Engineer: The target is DprA-like DNA processing chain A, with this sequence: MIVAGTGHRDLRDRDWIAGQIEKALIDMGASLVYVGMASGADLLMAKISWGLGIPFIAAKPWRGHKPRQADEYDYGRALHYADEVINVTNYDSYPGAWVYEERNRYMVDNADAYLAVLEAGRTGGTYNCVKYASRKGKSGIIIDPLMREVTKLG

The starting minibinder is: MNFSKESLELFEEIKELFAEIRKETKDYELAVEIHAAMGAAKLSDDVEGKKRLVRVLKKILEAVR

Co-folded model of the target and the binder:
């Protein structure tokens, strides 16, 4: 099963989230994971996929995309261990906020299902990604650290 | 959490209704919206708000069965 990963950049209860990501990837039978290379859930999913021996694709929203300073180590390791690094757009400099949506839609379009770290009631790119995937009829798993619940859709 | 017993019990009922709705339909967009609404319910000791959500979810469940 090819899985598109998405989730918040700031994670409450990172250890619990990590355990749920690991369990979800195993339960889904993930054979390939797309990760968006943002802080938080994206880099955590890369780390866990690597630890499970599941190949992952690093989907950068633009060619010149760079991590925050605090993420440099994890980001560099994710690039090194990824089975493939993809530039969803070929801009060298930040082209605008729309590029994150384009990266998310690219990943969902190439996946069978999604895995999301999404807190109930939170708006933004993660919520929009899950809505897009749902509109496309994709099944998925929502890991909700606010409610401490895991919801399967499909 | 220091919410009332009634508020906690209502939230458990909300979760059960959501699970039943997910068994009855593959309208994933609807399911995502219900999940979003549950966040506000989880964070509040608003018993009347939870009662309203229970009533809405029961109507949705009847509609999808």

Analyst: All structures and binding outcomes here come from computed models of the complex, not from measurements.

Engineer: Take Phe11Arg with Tyr28Val. Phe11, in the binder's first helix, rests on target Met147. Tyr28, in its second, lies against target Ser134, Gly137, Lys138, Leu153 and Gly154. Say whether the pair raises predicted binding.

Analyst: It doesn't; it lowers it sharply, and no reliable binding arrangement emerges. Losing the aromatic rings probably removes useful packing, though either replacement could be responsible. The starting design remains the current lead.

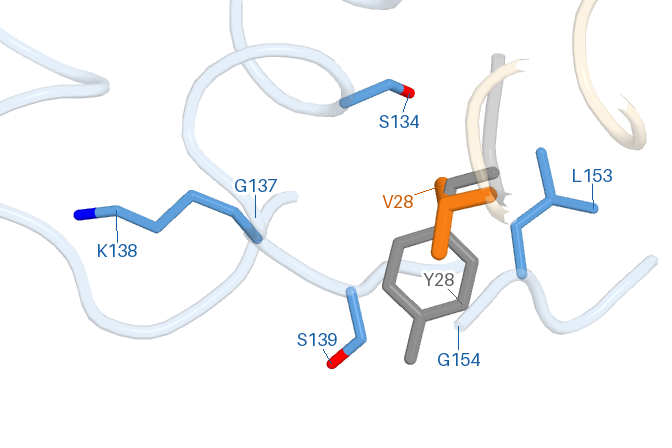
Tyr28Val near target Ser134, Lys138 and Leu153, with the old side chain gray, the new one orange and target residues blue. Only one of the repeated predictions is pictured each time, with dashes for its possible hydrogen bonds; the description keeps to bonds found in a majority of the models.

Engineer: Binder Lys42, in the second helix, only grazes target Met147. Label Lys42Ile as a predicted gain, loss or neutral.

Analyst: A large gain, making this the current lead. Ile42 sits against target Leu146 and Met147, and covering that greasy loop plausibly helps in this setting. Binder His35 also reaches target Ile142, while binder Glu29 loses its salt bridge to target Lys131.

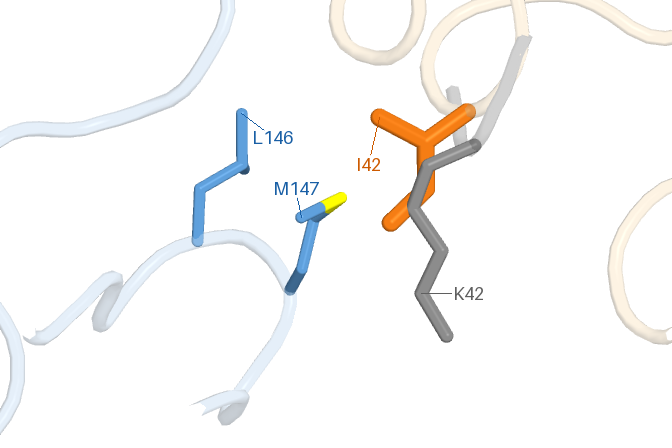
Lys42Ile beside target Leu146 and Met147.

Engineer: Binder Ala36 makes a backbone-to-backbone hydrogen bond with target Gly121. Will Ala36Glu let the binder engage more strongly in the model?

Analyst: No, much less strongly. Glutamate keeps that bond, adds another to the Gly121 backbone and touches target Tyr127. But binder Phe18 leaves target Thr151, and binder Tyr28 leaves target Gly137 and Lys138. The larger, charged side chain may shift the whole binder.

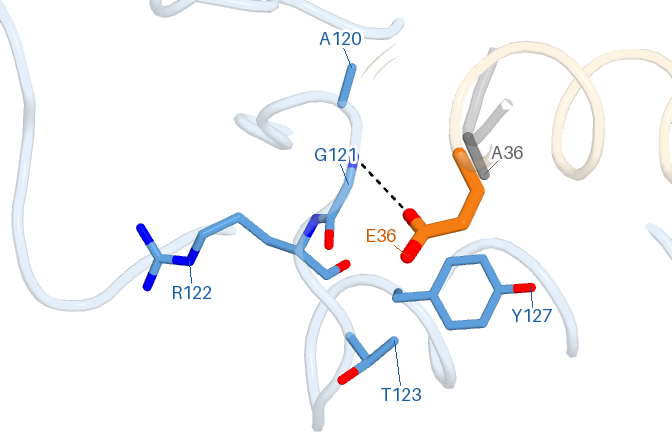
Ala36Glu near target Gly121 and Tyr127.

Engineer: Binder His35 nestles against target Leu118, Ala120 and Ile142 and hydrogen-bonds to Asp144. If we swap in His35Tyr, does the predicted hold change?

Analyst: Yes, it weakens greatly, with no dependable placement on the target. Tyrosine is probably too long to fit there while reproducing histidine's bond to the aspartate.

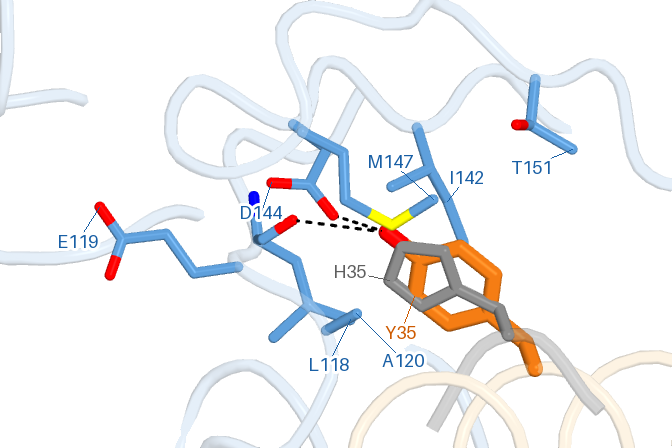
His35Tyr among target Leu118, Ala120, Ile142 and Asp144.

Engineer: Binder Met38, also in the second helix, leans on target Met147. Say whether Met38Phe improves predicted binding.

Analyst: It doesn't; binding drops steeply, and the complex becomes uncertain. Both residues are hydrophobic, but a flexible methionine may mold to its neighbors where a rigid ring cannot.

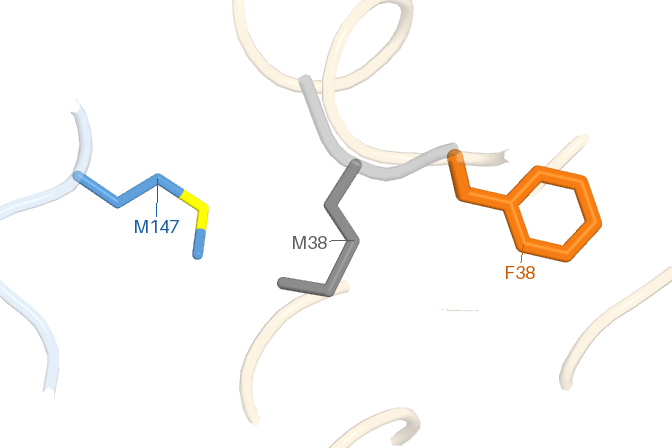
Met38Phe, overlaid on the earlier design's pose, beside target Met147.

Engineer: The next candidate combines Tyr28Phe and Leu43His. Binder Tyr28 spans the patch around target Lys138 and Leu153, and Leu43 touches target Leu146. Predicted gain, loss or neutral?

Analyst: Loss. Phe28 keeps the tyrosine's partners and adds target Ser139, and His43 still meets Leu146, so the contacts don't explain it. The missing hydroxyl or the more polar residue at 43 could be the cost.

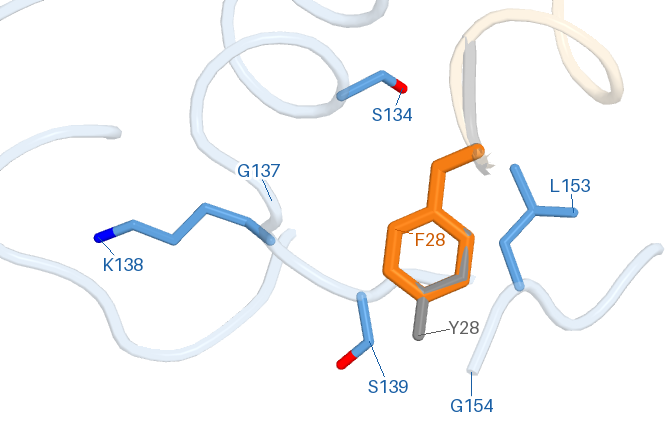
Tyr28Phe near target Lys138, Ser139 and Leu153.

Engineer: Will Tyr28Ala alone, replacing the ring on that same patch, give stronger predicted engagement?

Analyst: No, far weaker. Ala28 just brushes target Ser134. Binder Phe11 also loses target Met147, and binder His35 loses target Ile142, although some contacts form elsewhere. This isolated replacement suggests that the large side chain helps seat the binder.

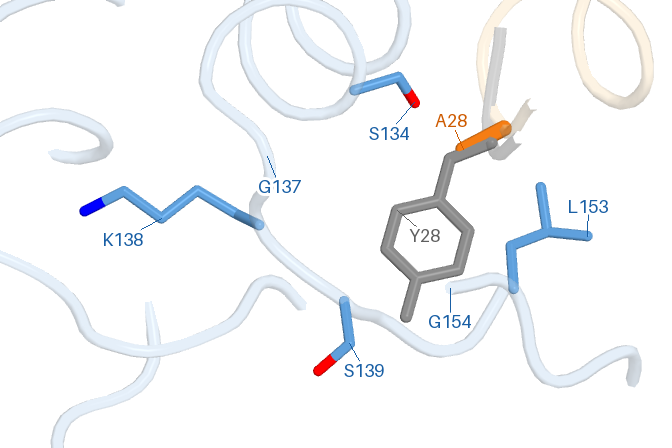
Tyr28Ala near target Ser134, Lys138 and Leu153.

Engineer: Suppose we swap in Tyr28Arg on that patch, plus Ile42Val where the binder meets target Leu146 and Met147. Is the modelled hold any different?

Analyst: Yes, it loosens. Arg28 hydrogen-bonds to the backbone of target Lys138 but gives up Leu153 and Gly154. The shorter Val42 loses Leu146, and binder Glu33 loses its salt bridge to target Lys131. Reduced hydrophobic coverage at either position could contribute.

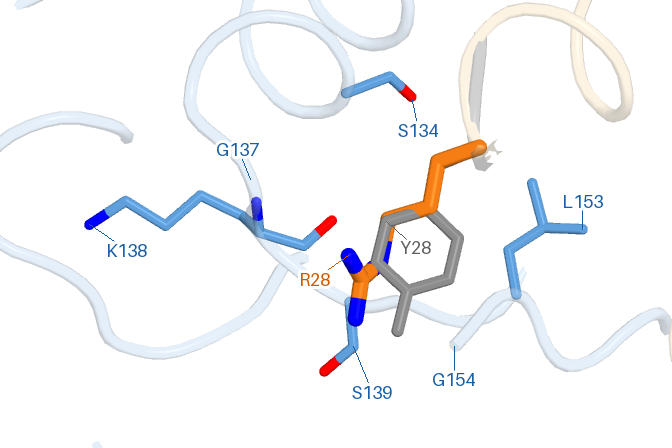
Tyr28Arg beside target Ser134, Lys138 and Ser139.

Engineer: Binder Glu33 hydrogen-bonds to Tyr127 and forms a salt bridge with Lys131, both on a target helix. Say whether Glu33Val raises computed binding.

Analyst: It doesn't; it lowers it substantially. Valine hardly reaches either residue and can make neither bond, which likely explains much of the drop. Farther away, binder Lys15 loses its salt bridge to target Glu149, though binder Arg22 gains one.

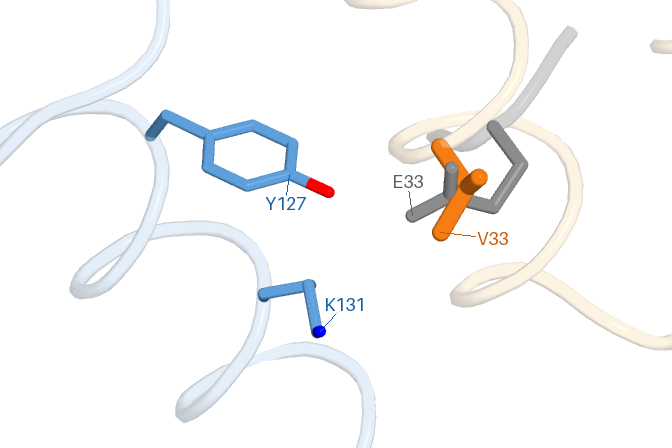
Ala31Leu is not the only change of this size.

Engineer: Binder Ala31, in the second helix, touches Leu153 on a target strand. How would you label Ala31Leu for predicted binding?

Analyst: Gain, and it joins the current lead. Leu31 has the same partner but presumably buries more of its hydrophobic surface. The gain comes even though binder Glu33 loses its salt bridge to target Lys131.

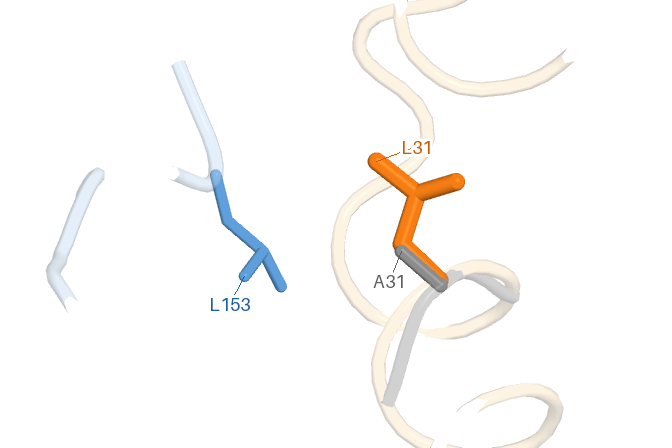
Ala31Leu beside target Leu153.

Engineer: Binder Lys15, in the first helix, forms a salt bridge with target Glu149, and Glu33 still bonds to target Tyr127. Will Lys15Asp with Glu33Arg engage more strongly in the prediction?

Analyst: No, much less strongly, and the binder finds no trustworthy position. Aspartate would face the negative Glu149, and arginine would sit near positive target Lys131. Repulsion is plausible at both sites, but their effects can't be separated.

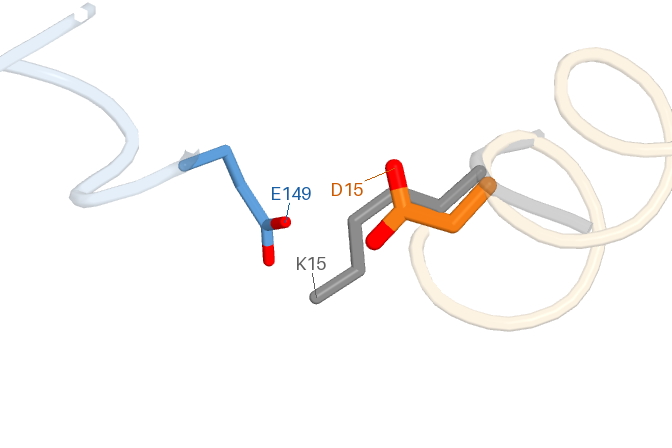
Lys15Asp, overlaid on the earlier design's pose, near target Glu149.

Engineer: In the binder's first helix, Ala19 has no consistent target contact and Arg22 touches target Thr151. With Ala19Lys and Arg22Val swapped in, does the expected hold change?

Analyst: Yes, it holds on better, and both enter the current lead. Lys19 forms a salt bridge with target Glu149, while Val22 keeps the Thr151 contact. Binder Ala36 gains target Tyr127, and binder His35 loses target Ile142. The added charge pairing may help, but neither replacement is tested alone.

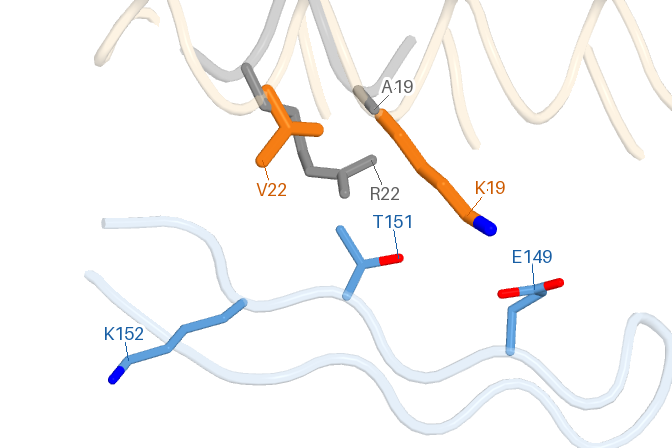
Ala19Lys and Arg22Val near target Glu149, Thr151 and Lys152.

Engineer: Binder Ile42 covers target Leu146 and Met147, while Leu53, in the third helix, has no lasting target contact. Say whether Ile42Lys with Leu53Phe raises predicted binding.

Analyst: It does, so this candidate becomes the current lead. Lys42 keeps only Leu146, Phe53 stays off the interface, and binder His35 regains target Ile142. The contacts don't readily explain this, given isoleucine's earlier advantage. Phe53 might adjust the binder's own packing, or the preference at 42 might depend on its surroundings.

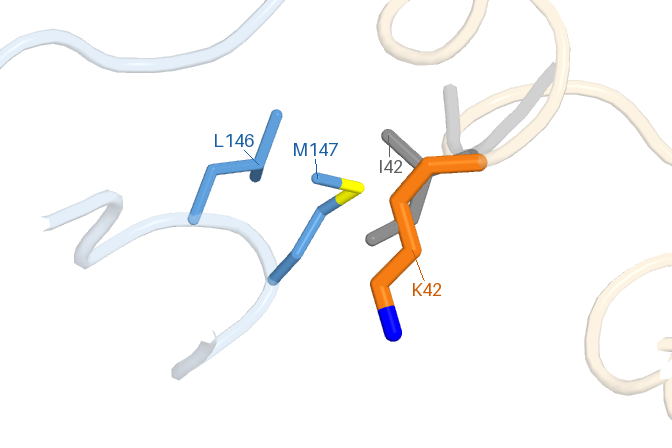
Ile42Lys beside target Leu146 and Met147.

Engineer: Binder Gly39 only skims target Ala120, Gly121 and Leu146, and Lys42 rests on Leu146. Label Gly39Ser with Lys42Ile: predicted gain, loss or neutral?

Analyst: A large loss. Ser39 presses on Ala120 and Ile42 recovers target Met147, but binder Phe11 loses Met147. Serine may crowd a close approach between the chains, although isoleucine could also suit this background less well.

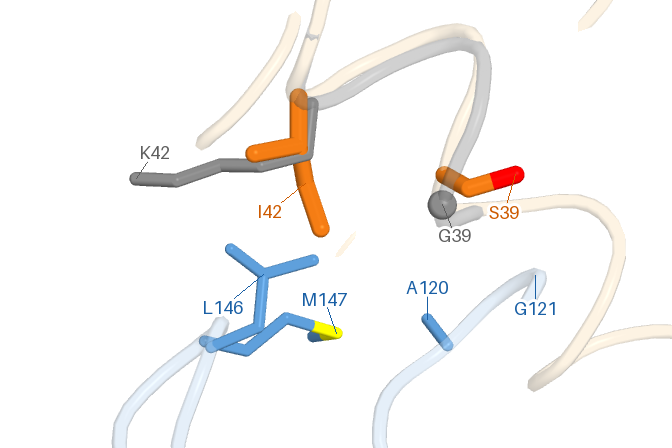
Gly39Ser and Lys42Ile near target Ala120, Gly121, Leu146 and Met147.

Engineer: Binder Phe18, in the first helix, lies on target Thr151. Will Phe18Arg strengthen modelled engagement?

Analyst: No, it weakens it considerably. Arg18 hydrogen-bonds to Thr151 and forms a salt bridge with target Glu149, but binder Lys15 and Lys19 both lose theirs. Arginine seems to compete for an already paired charge while sacrificing the ring's packing.

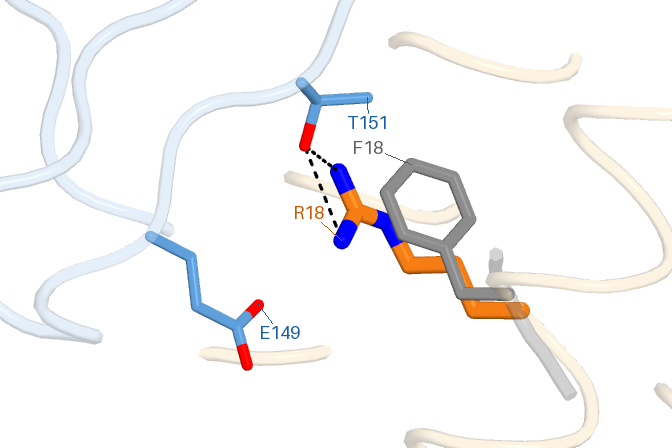
Phe18Arg beside target Glu149 and Thr151.

Engineer: If we swap in Gly39Tyr alone, where the binder skims target Ala120, Gly121 and Leu146, does the predicted hold differ?

Analyst: Yes, it loses much of its hold. Tyr39 contacts those residues more fully, but binder His35 loses target Ile142 and binder Lys15 fits less closely against target Glu149. As may happen with serine, a side chain here probably wedges the surfaces apart.

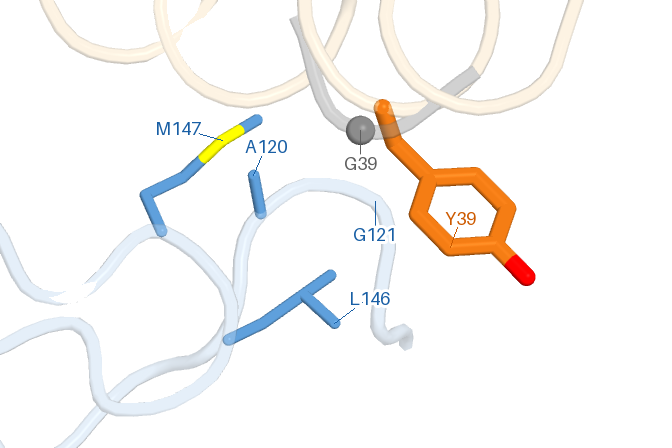
Gly39Tyr near target Ala120, Gly121 and Leu146.

Engineer: Which design is best overall?

Analyst: The current lead, carrying Ala19Lys, Arg22Val, Ala31Leu and Leu53Phe, with position 42 back to lysine. It has a confidently modelled interface and far better predicted binding than the start. Its sequence is: MNFSKESLELFEEIKELFKEIVKETKDYELLVEIHAAMGAAKLSDDVEGKKRFVRVLKKILEAVR

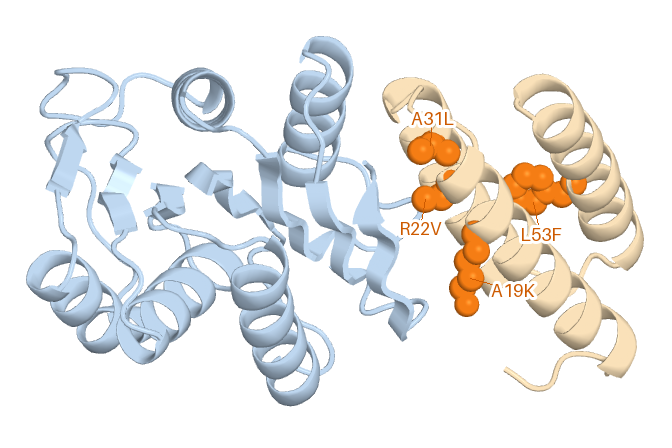
The final complex, with the target pale blue, the binder pale orange and side chains that differ from the start as orange spheres.

Engineer: What does this target want from a binder?

Analyst: Along the binder's second helix, the predictions favor tyrosine at 28 across the target's Ser134, Lys138 and Leu153 patch, with leucine at 31 also covering Leu153. They favor glutamate at 33 for target Tyr127, histidine at 35 for target Asp144 and flexible methionine at 38 for target Met147. Alanine at 36 and glycine at 39 appear to let the helix lie close to the target's Ala120 and Gly121 loop. Position 42, by target Leu146, can take isoleucine or lysine, depending on context.

On the first helix, the best design places phenylalanines at 11 and 18 against target Met147 and Thr151, valine at 22 by Thr151, and lysines at 15 and 19 toward target Glu149.

The predictions argue against shrinking 28, enlarging 35, 36 or 39, putting a rigid ring at 38, removing the acid at 33, reversing the charges at 15 and 33 together, or trading the ring at 18 for arginine. New contacts are a poor bargain when they displace those that already seat the binder.